Researcher: The target is translation initiation factor 1A from a Candidatus Lokiarchaeota archaeon.

Target sequence: MPSRKSNKNSPHTTRRVRLPDRQDDEMFALVIEIYGGDRMLLKCEDGVTRIGIIRGKIRKRMWCRLGDIVLCIPWDWETKVKGKKEKALIVWRYTRTQVYWLENNGYLNEHLDLNNI

Starting minibinder: QSEPERMIDRMIDRLISMSQEEYERWVDDLWEEYYRRFRELLKRKGLSEEELFDLLFYFDERSLRYVESGNASEEQFDRLDEGADFLQDIIERI

Predicted starting complex, target first:
Amino acid sequence: MPSRKSNKNSPHTTRRVRLPDRQDDEMFALVIEIYGGDRMLLKCEDGVTRIGIIRGKIRKRMWCRLGDIVLCIPWDWETKVKGKKEKALIVWRYTRTQVYWLENNGYLNEHLDLNNI
Amino acid sequence: QSEPERMIDRMIDRLISMSQEEYERWVDDLWEEYYRRFRELLKRKGLSEEELFDLLFYFDERSLRYVESGNASEEQFDRLDEGADFLQDIIERI
Repeated sequence: MPSRKSNKNSPHTTRRVRLPDRQDDEMFALVIEIYGGDRMLLKCEDGVTRIGIIRGKIRKRMWCRLGDIVLCIPWDWETKVKGKKEKALIVWRYTRTQVYWLENNGYLNEHLDLNNI
Repeated sequence: QSEPERMIDRMIDRLISMSQEEYERWVDDLWEEYYRRFRELLKRKGLSEEELFDLLFYFDERSLRYVESGNASEEQFDRLDEGADFLQDIIERI
């Protein structure tokens, strides 16, 4: 990818694939188990396993599959319950084509690969 | 091969064949035409929720195959990505 296509404020260069907004504590996560309904188990890029919950504000029908990559926001204010897994709000799901782009551009770490689970 | 899958194939072929100048000039008309045609087709077919998501997955598999071939330009990638979002939006509204 040539550097001329940087994500500066050029009207022509749209952001290619959504990246985490680190100011909002967004992080990548891998879907490692589907619980049903709007819940699933996530392996997050910080290495922490969290229960992912889809809030229906972004998409009314979001189908996540095992092995999908999502963006999530940790739900820190509830993490102090002893013996309970942390939770995270799922805010975005990537297509497999977008995941290919993320992988090729070095955005996904070792926690985000089903082969490492 | 289903009729929606054939329409997806034609849409993808069109997205990858256009020059960037043509795409930028006609993009709004292109998506308006596809919106009308896809909505009419999908409503006529009466597909289940699962079948509708299978079409999203079909688009993505075709898109991934092209991008993985190494032939996709950055502009073609962006168009395919817009197409995936477009199809998602139609399916959410049906």

Modeller: All structures and effects here come from computation, not from experiment.

Researcher: What does Asp60Thr, in the binder's third helix, do?

Modeller: It ranks far worse. Asp60 lies against the target's Thr95 and Arg96, and hydrogen-bonds to Thr97 and to the backbone of Arg96 and Thr97. With threonine, the binder cannot be placed reliably. A shorter, neutral side chain probably cannot stand in for the carboxylate in that network.

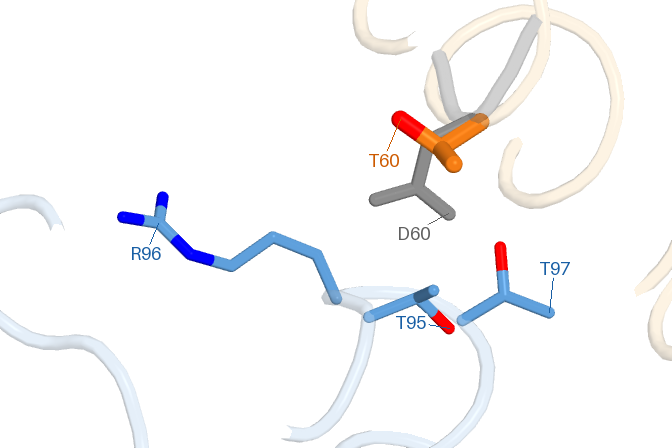
Asp60Thr overlaid on the parent's pose near target Thr95, Arg96 and Thr97, with the old side chain gray, the new one orange and the target's residues blue. Throughout, dashed lines are the polar contacts of just the one model drawn; the text counts only contacts that most of the models share.

Researcher: And Glu75Trp, in the fourth helix?

Modeller: The modelled interface deteriorates sharply. Neither side chain keeps a contact with the target, yet the binder's Glu50 leaves target Trp63, and its Asp60 loses part of its hydrogen bonding to target Thr97. The effect of the bulky ring seems to be indirect.

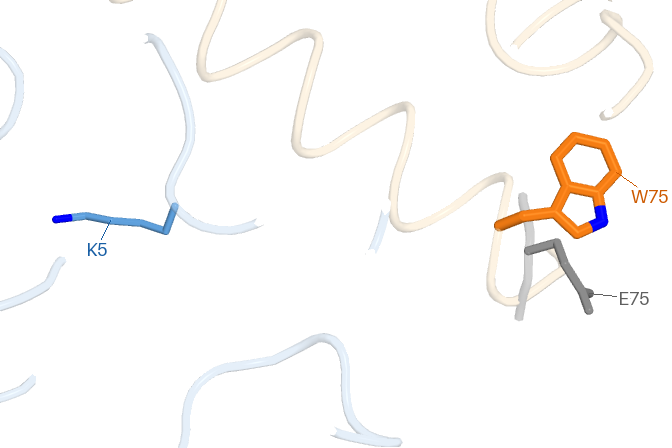
Glu75Trp, shown with target Lys5.

Researcher: How does Leu64Gln, in the third helix, fare?

Modeller: It comes out far behind in the prediction. Leu64 rests against the target's Arg96 and Tyr100, while its backbone hydrogen-bonds to Thr97. The glutamine variant sits differently, with the new residue against Thr95 instead. A polar amide is probably a poor match for the tyrosine ring and the hydrocarbon stem of the arginine.

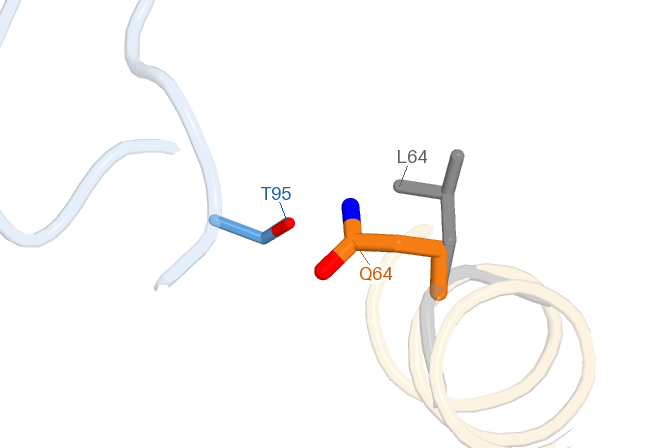
Leu64Gln near target Thr95, with the old binder overlaid on the new pose.

Researcher: What about Glu74Lys, in the fourth helix?

Modeller: That ranks much worse. Glu74 lies against the target's Lys5, and after the edit no dependable binding arrangement emerges. Reversing the charge puts one lysine near another, so repulsion is a plausible cause.

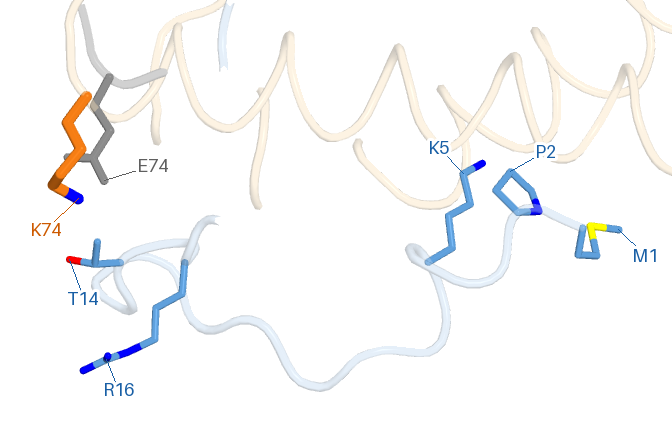
Glu74Lys, shown with target Met1, Pro2, Lys5, Thr14 and Arg16.

Researcher: What happens with Ser63Gly, in the third helix?

Modeller: The prediction puts it far behind. Serine only grazes the target's Thr97, but with glycine the binder's placement becomes uncertain. Glycine may loosen the helix between the binder's Asp60 and Leu64, which both bond to that threonine.

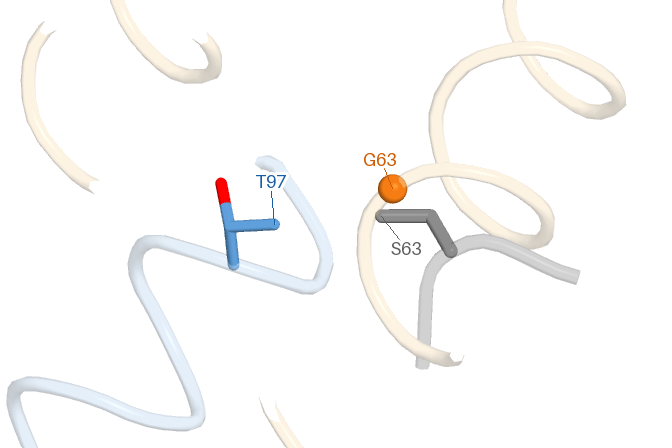
Ser63Gly beside target Thr97.

Researcher: And Leu52Met, earlier in that helix?

Modeller: It also ranks far worse. Leu52 has no lasting contact with the target, yet the methionine variant finds no reliable pose. The contacts don't explain why.

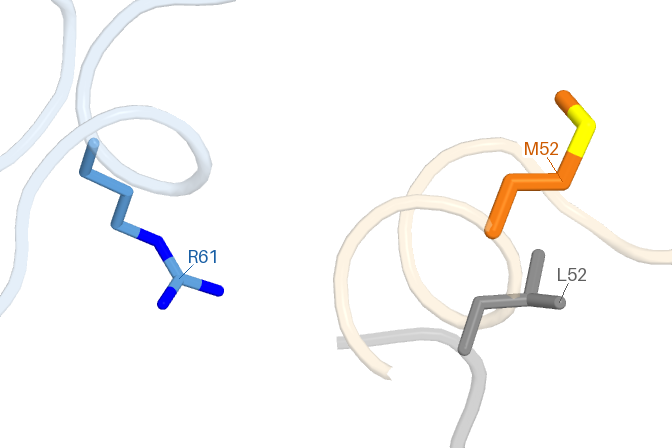
Leu52Met, shown with target Arg61.

Researcher: What does Leu52Pro do at the same position?

Modeller: The modelled interface deteriorates badly. Proline makes no regular target contact either, but the binder shifts. Its Asp60 and Glu61 gain salt bridges to target Arg65 and Arg96 respectively, while Asp60 and Leu64 lose hydrogen bonds to target Thr97. Proline tends to disrupt helices, but since methionine also fares poorly, leucine itself may help support the binder's shape.

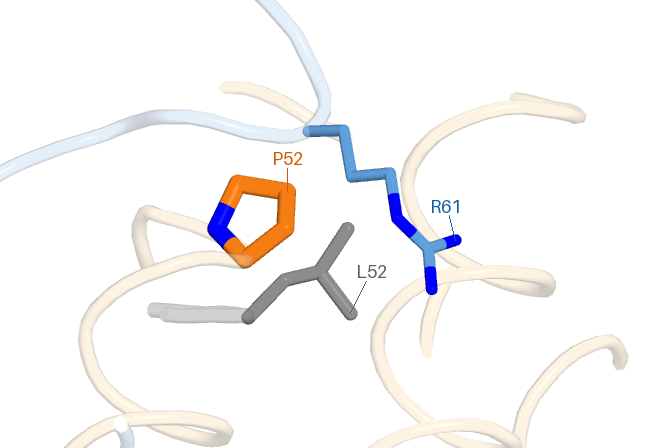
Leu52Pro, shown with target Arg61.

Researcher: How does Leu64Thr compare with the parent sequence?

Modeller: It comes out well behind. Where leucine covers the target's Arg96 and Tyr100, threonine leaves the complex without a trustworthy arrangement. Together with glutamine, this suggests the site needs a sizeable nonpolar side chain.

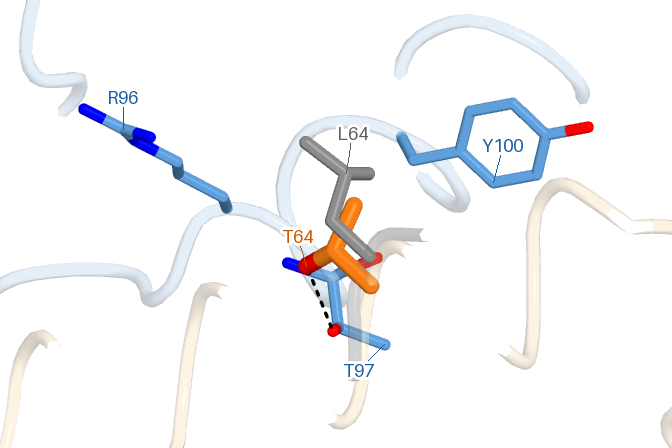
Leu64Thr near target Arg96, Thr97 and Tyr100.

Researcher: What about Asp89Tyr, in the fourth helix?

Modeller: The ranking is far worse. Neither residue holds a contact with the target here, but the binder moves, and the backbone of its Asp60 loses a hydrogen bond to target Thr97. Removing an acid opposite a basic surface may contribute, though no lost contact at this position shows it.

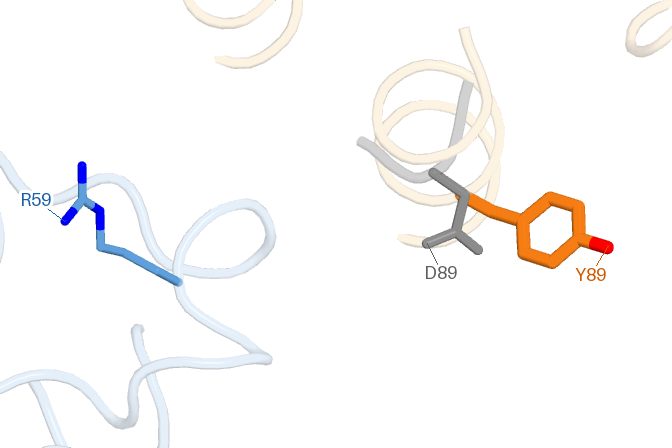
Asp89Tyr, shown with target Arg59.

Researcher: And Phe77Tyr, in the same helix?

Modeller: It falls far behind in the prediction. Phe77 nestles against the target's Val17, Thr97 and Trp101, whereas the tyrosine variant cannot be positioned with confidence. The only addition is a hydroxyl, which this largely nonpolar patch may have no room or partner for.

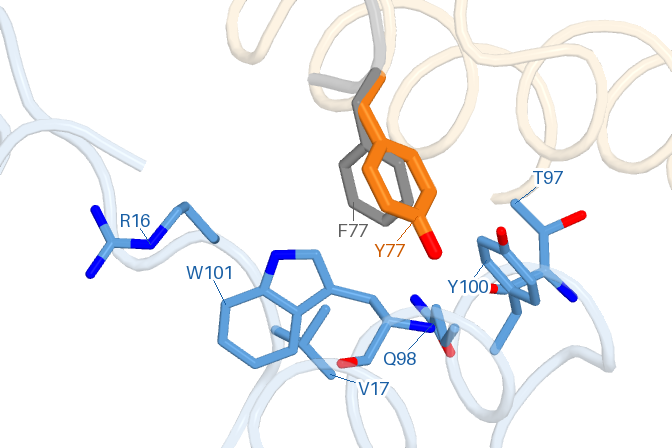
Phe77Tyr overlaid on the parent's pose among target Val17, Thr97, Tyr100 and Trp101.

Researcher: What does Asp60Leu do?

Modeller: It ranks much worse, and no clear pose emerges. Leucine is close to aspartate in shape, but its side chain cannot hydrogen-bond to the target's Thr97 or the nearby backbone. As with threonine, the missing carboxylate is the likely reason.

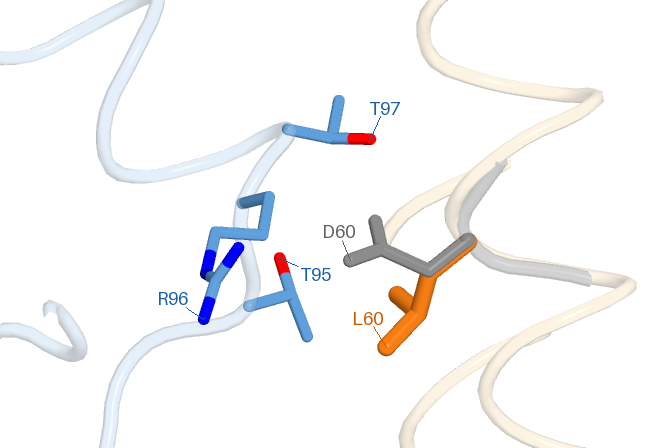
Asp60Leu overlaid on the parent's pose near target Thr95, Arg96 and Thr97.

Researcher: How about Glu92Asp, near the end of the fourth helix?

Modeller: The modelled interface improves, and this variant becomes the parent sequence. Both residues just brush the target's Arg61, so the contacts offer no clear explanation. The edit keeps the negative charge on a shorter side chain, which might sit better beside the target's basic loop of Arg59, Lys60 and Arg61.

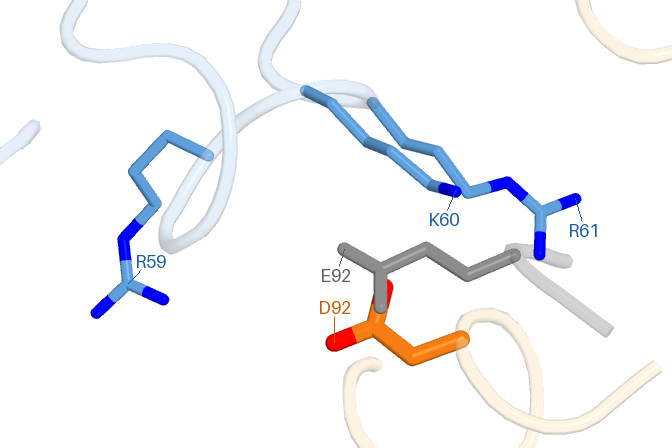
Glu92Asp near target Arg59, Lys60 and Arg61.

Researcher: How does Phe77Tyr fare with Asp92 in place?

Modeller: Again it ranks far worse. The binder shifts, and tyrosine keeps the target's Thr97 but loses Val17 and Trp101. The binder's Gln88 gains a hydrogen bond to the backbone of target Arg61, while its Asp60 loses its bonds to target Thr97. The hydroxyl appears to unseat the ring and disturb the neighbouring polar network.

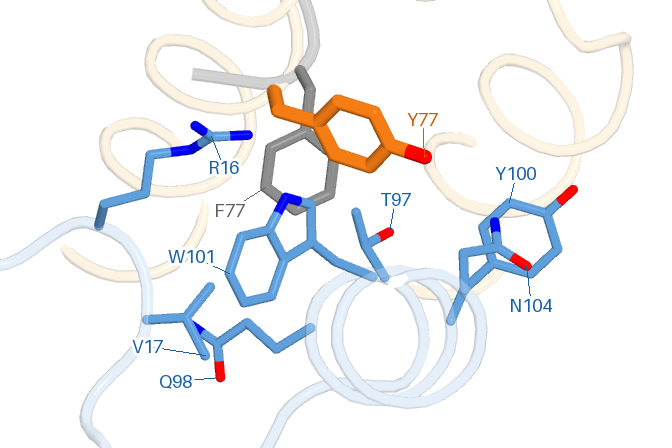
Phe77Tyr, shown with target Val17, Thr97, Trp101 and Asn104.

Researcher: What happens with Phe53Ala, in the third helix?

Modeller: It comes out ahead in the prediction and joins Asp92 in the parent sequence. Phenylalanine lies against the target's Arg61 and Trp63; alanine keeps only Trp63. The binder's Leu56 now meets that tryptophan, while its Glu50 leaves it. Binder Asp60 gains a salt bridge to target Arg65, and binder Gln88 bonds to the backbone of target Arg61. Removing the ring may let these neighbours settle into place.

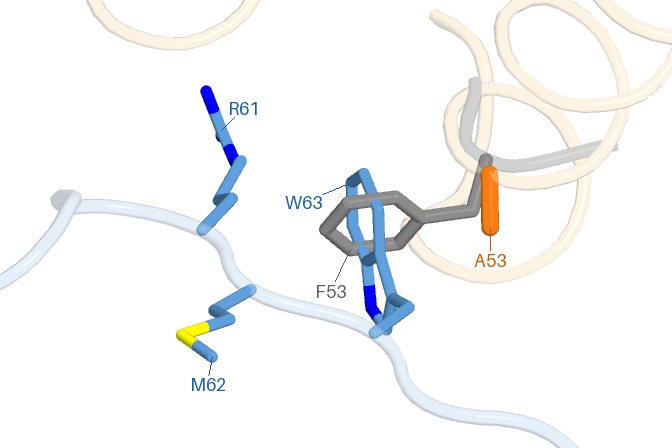
Phe53Ala near target Arg61, Met62 and Trp63.

Researcher: And Asp78His, in the fourth helix?

Modeller: It ranks worse. Aspartate skims the target's Arg15 and Arg16, histidine only Arg15. The binder's Leu52 reaches target Arg61, and its Ser63 and Glu74 gain hydrogen bonds to target Thr97 and Trp101 respectively. However, the contacts that binder Leu56, Asp60 and Gln88 gained with Phe53Ala disappear. Losing a negative charge near the arginines may prompt this exchange.

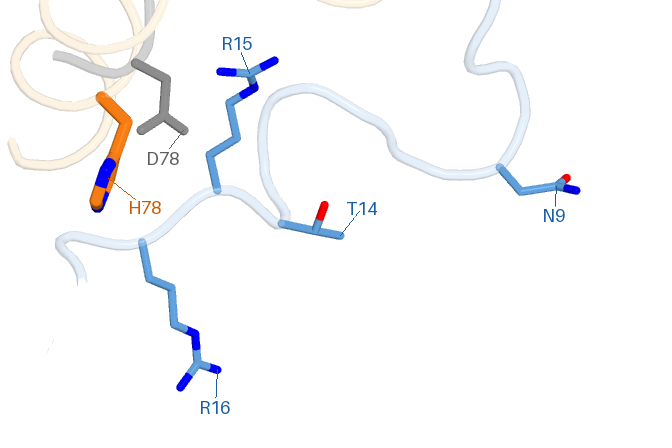
Asp78His, shown with target Asn9, Thr14, Arg15 and Arg16.

Researcher: What does Ala53Met do?

Modeller: It ranks about level, so the parent sequence keeps alanine. Both residues touch the target's Trp63. A longer, flexible side chain evidently fits without adding a predicted benefit.

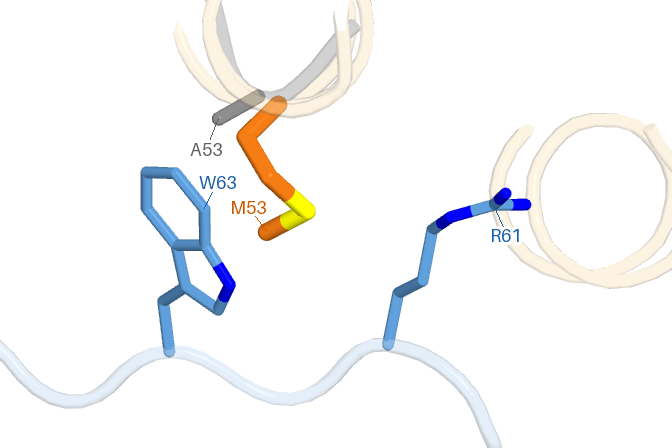
Ala53Met near target Arg61 and Trp63.

Researcher: How does Asp60Leu fare on the present parent sequence?

Modeller: It comes out far behind once more, with the binder's placement unresolved. Aspartate now pairs with the target's Arg65 as well as bonding around Thr97, and leucine's side chain can do neither. The carried edits do not appear to relieve the need for it.

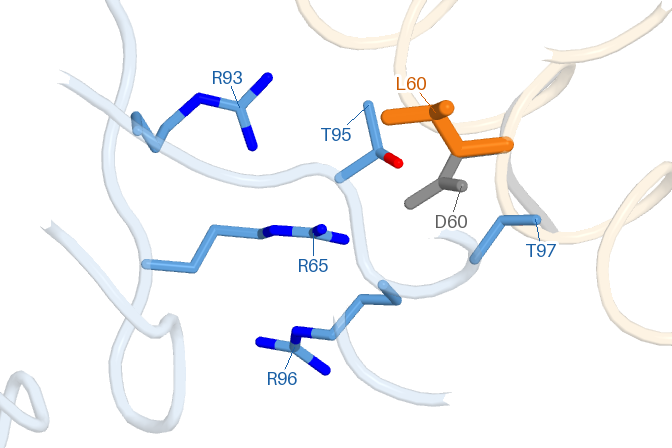
Asp60Leu overlaid on the parent's pose near target Arg65, Thr95, Arg96 and Thr97.

Researcher: What about Ala53Leu?

Modeller: The modelled interface deteriorates greatly. Leucine still touches the target's Trp63, but the binder's Ile91 leaves that ring, its Asp60 loses the salt bridge to target Arg65, and its Gln88 loses the bond to target Arg61. Because methionine is tolerated, size alone is not the explanation. Branched leucine, like the rigid phenylalanine ring, may be less able to bend out of the way.

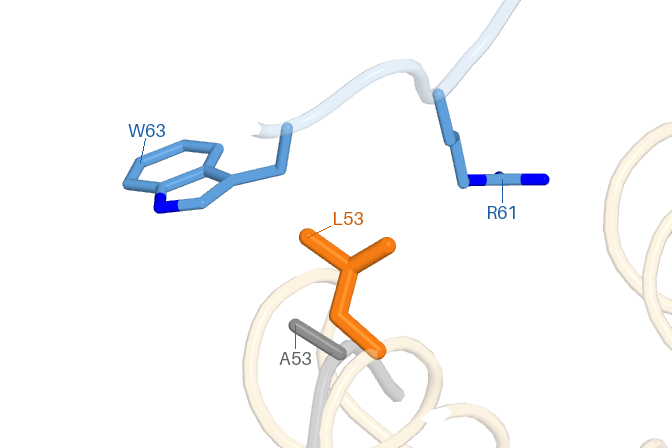
Ala53Leu near target Arg61 and Trp63.

Researcher: And Tyr35Ser, in the second helix?

Modeller: The ranking is essentially unchanged, and the parent sequence keeps tyrosine. The ring leans on the target's Met1 and Pro2, while serine makes no persistent contact. This touch at the tip of the target's chain seems to contribute little.

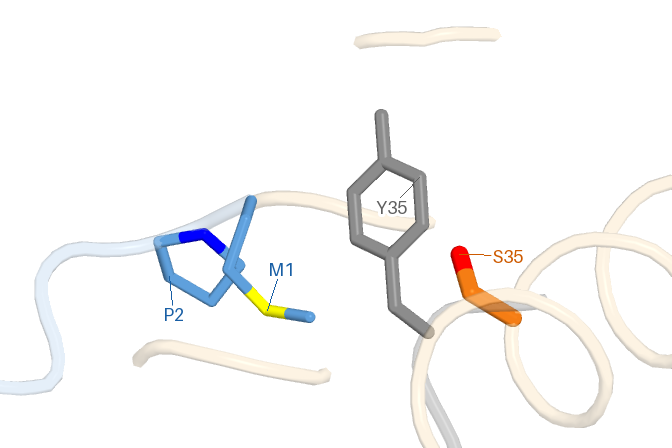
Tyr35Ser near target Met1 and Pro2.

Researcher: Which design is best overall?

Modeller: The one carrying Glu92Asp and Phe53Ala. It ranks far better than the start, and its interface is predicted with confidence.

Final sequence: QSEPERMIDRMIDRLISMSQEEYERWVDDLWEEYYRRFRELLKRKGLSEEELADLLFYFDERSLRYVESGNASEEQFDRLDEGADFLQDIIDRI

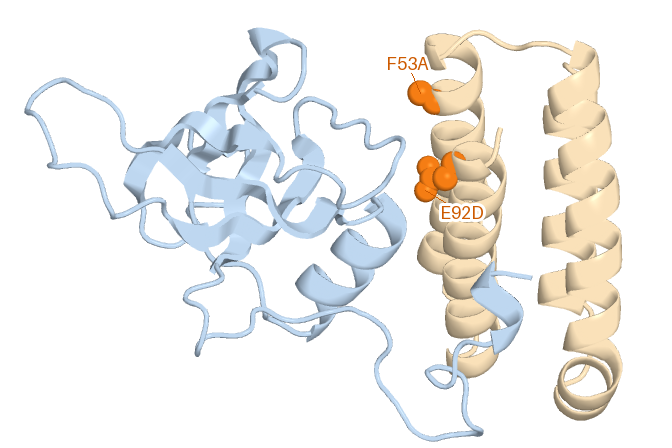
The final complex, with the target pale blue, the binder pale orange, and the side chains from Phe53Ala and Glu92Asp as orange spheres.

Researcher: What does this target want from a binder?

Modeller: The predictions favor an interface carried by the binder's third and fourth helices, centred on the target's Thr97. Binder position 60 wants aspartate, to hydrogen-bond there and pair with target Arg65. Nonpolar side chains suit the adjoining surface: leucine at 64 against target Arg96 and Tyr100, and phenylalanine at 77 against target Val17 and Trp101. Facing target Trp63, position 53 does best with small alanine or flexible methionine.

The predictions also favor acids around the target's basic residues. In the final model, the binder's Asp85, Asp89 and Asp92 all form salt bridges with target Arg59, although Asp85 is never varied. Keeping Glu74 and Asp78 is favored too.

They argue against removing those charges, placing polar groups at 64 or 77, and putting leucine or phenylalanine at 53. They also caution against replacing the binder's Leu52, Ser63 or Glu75, where the edits tried rank far worse even though these residues have little direct contact with the target.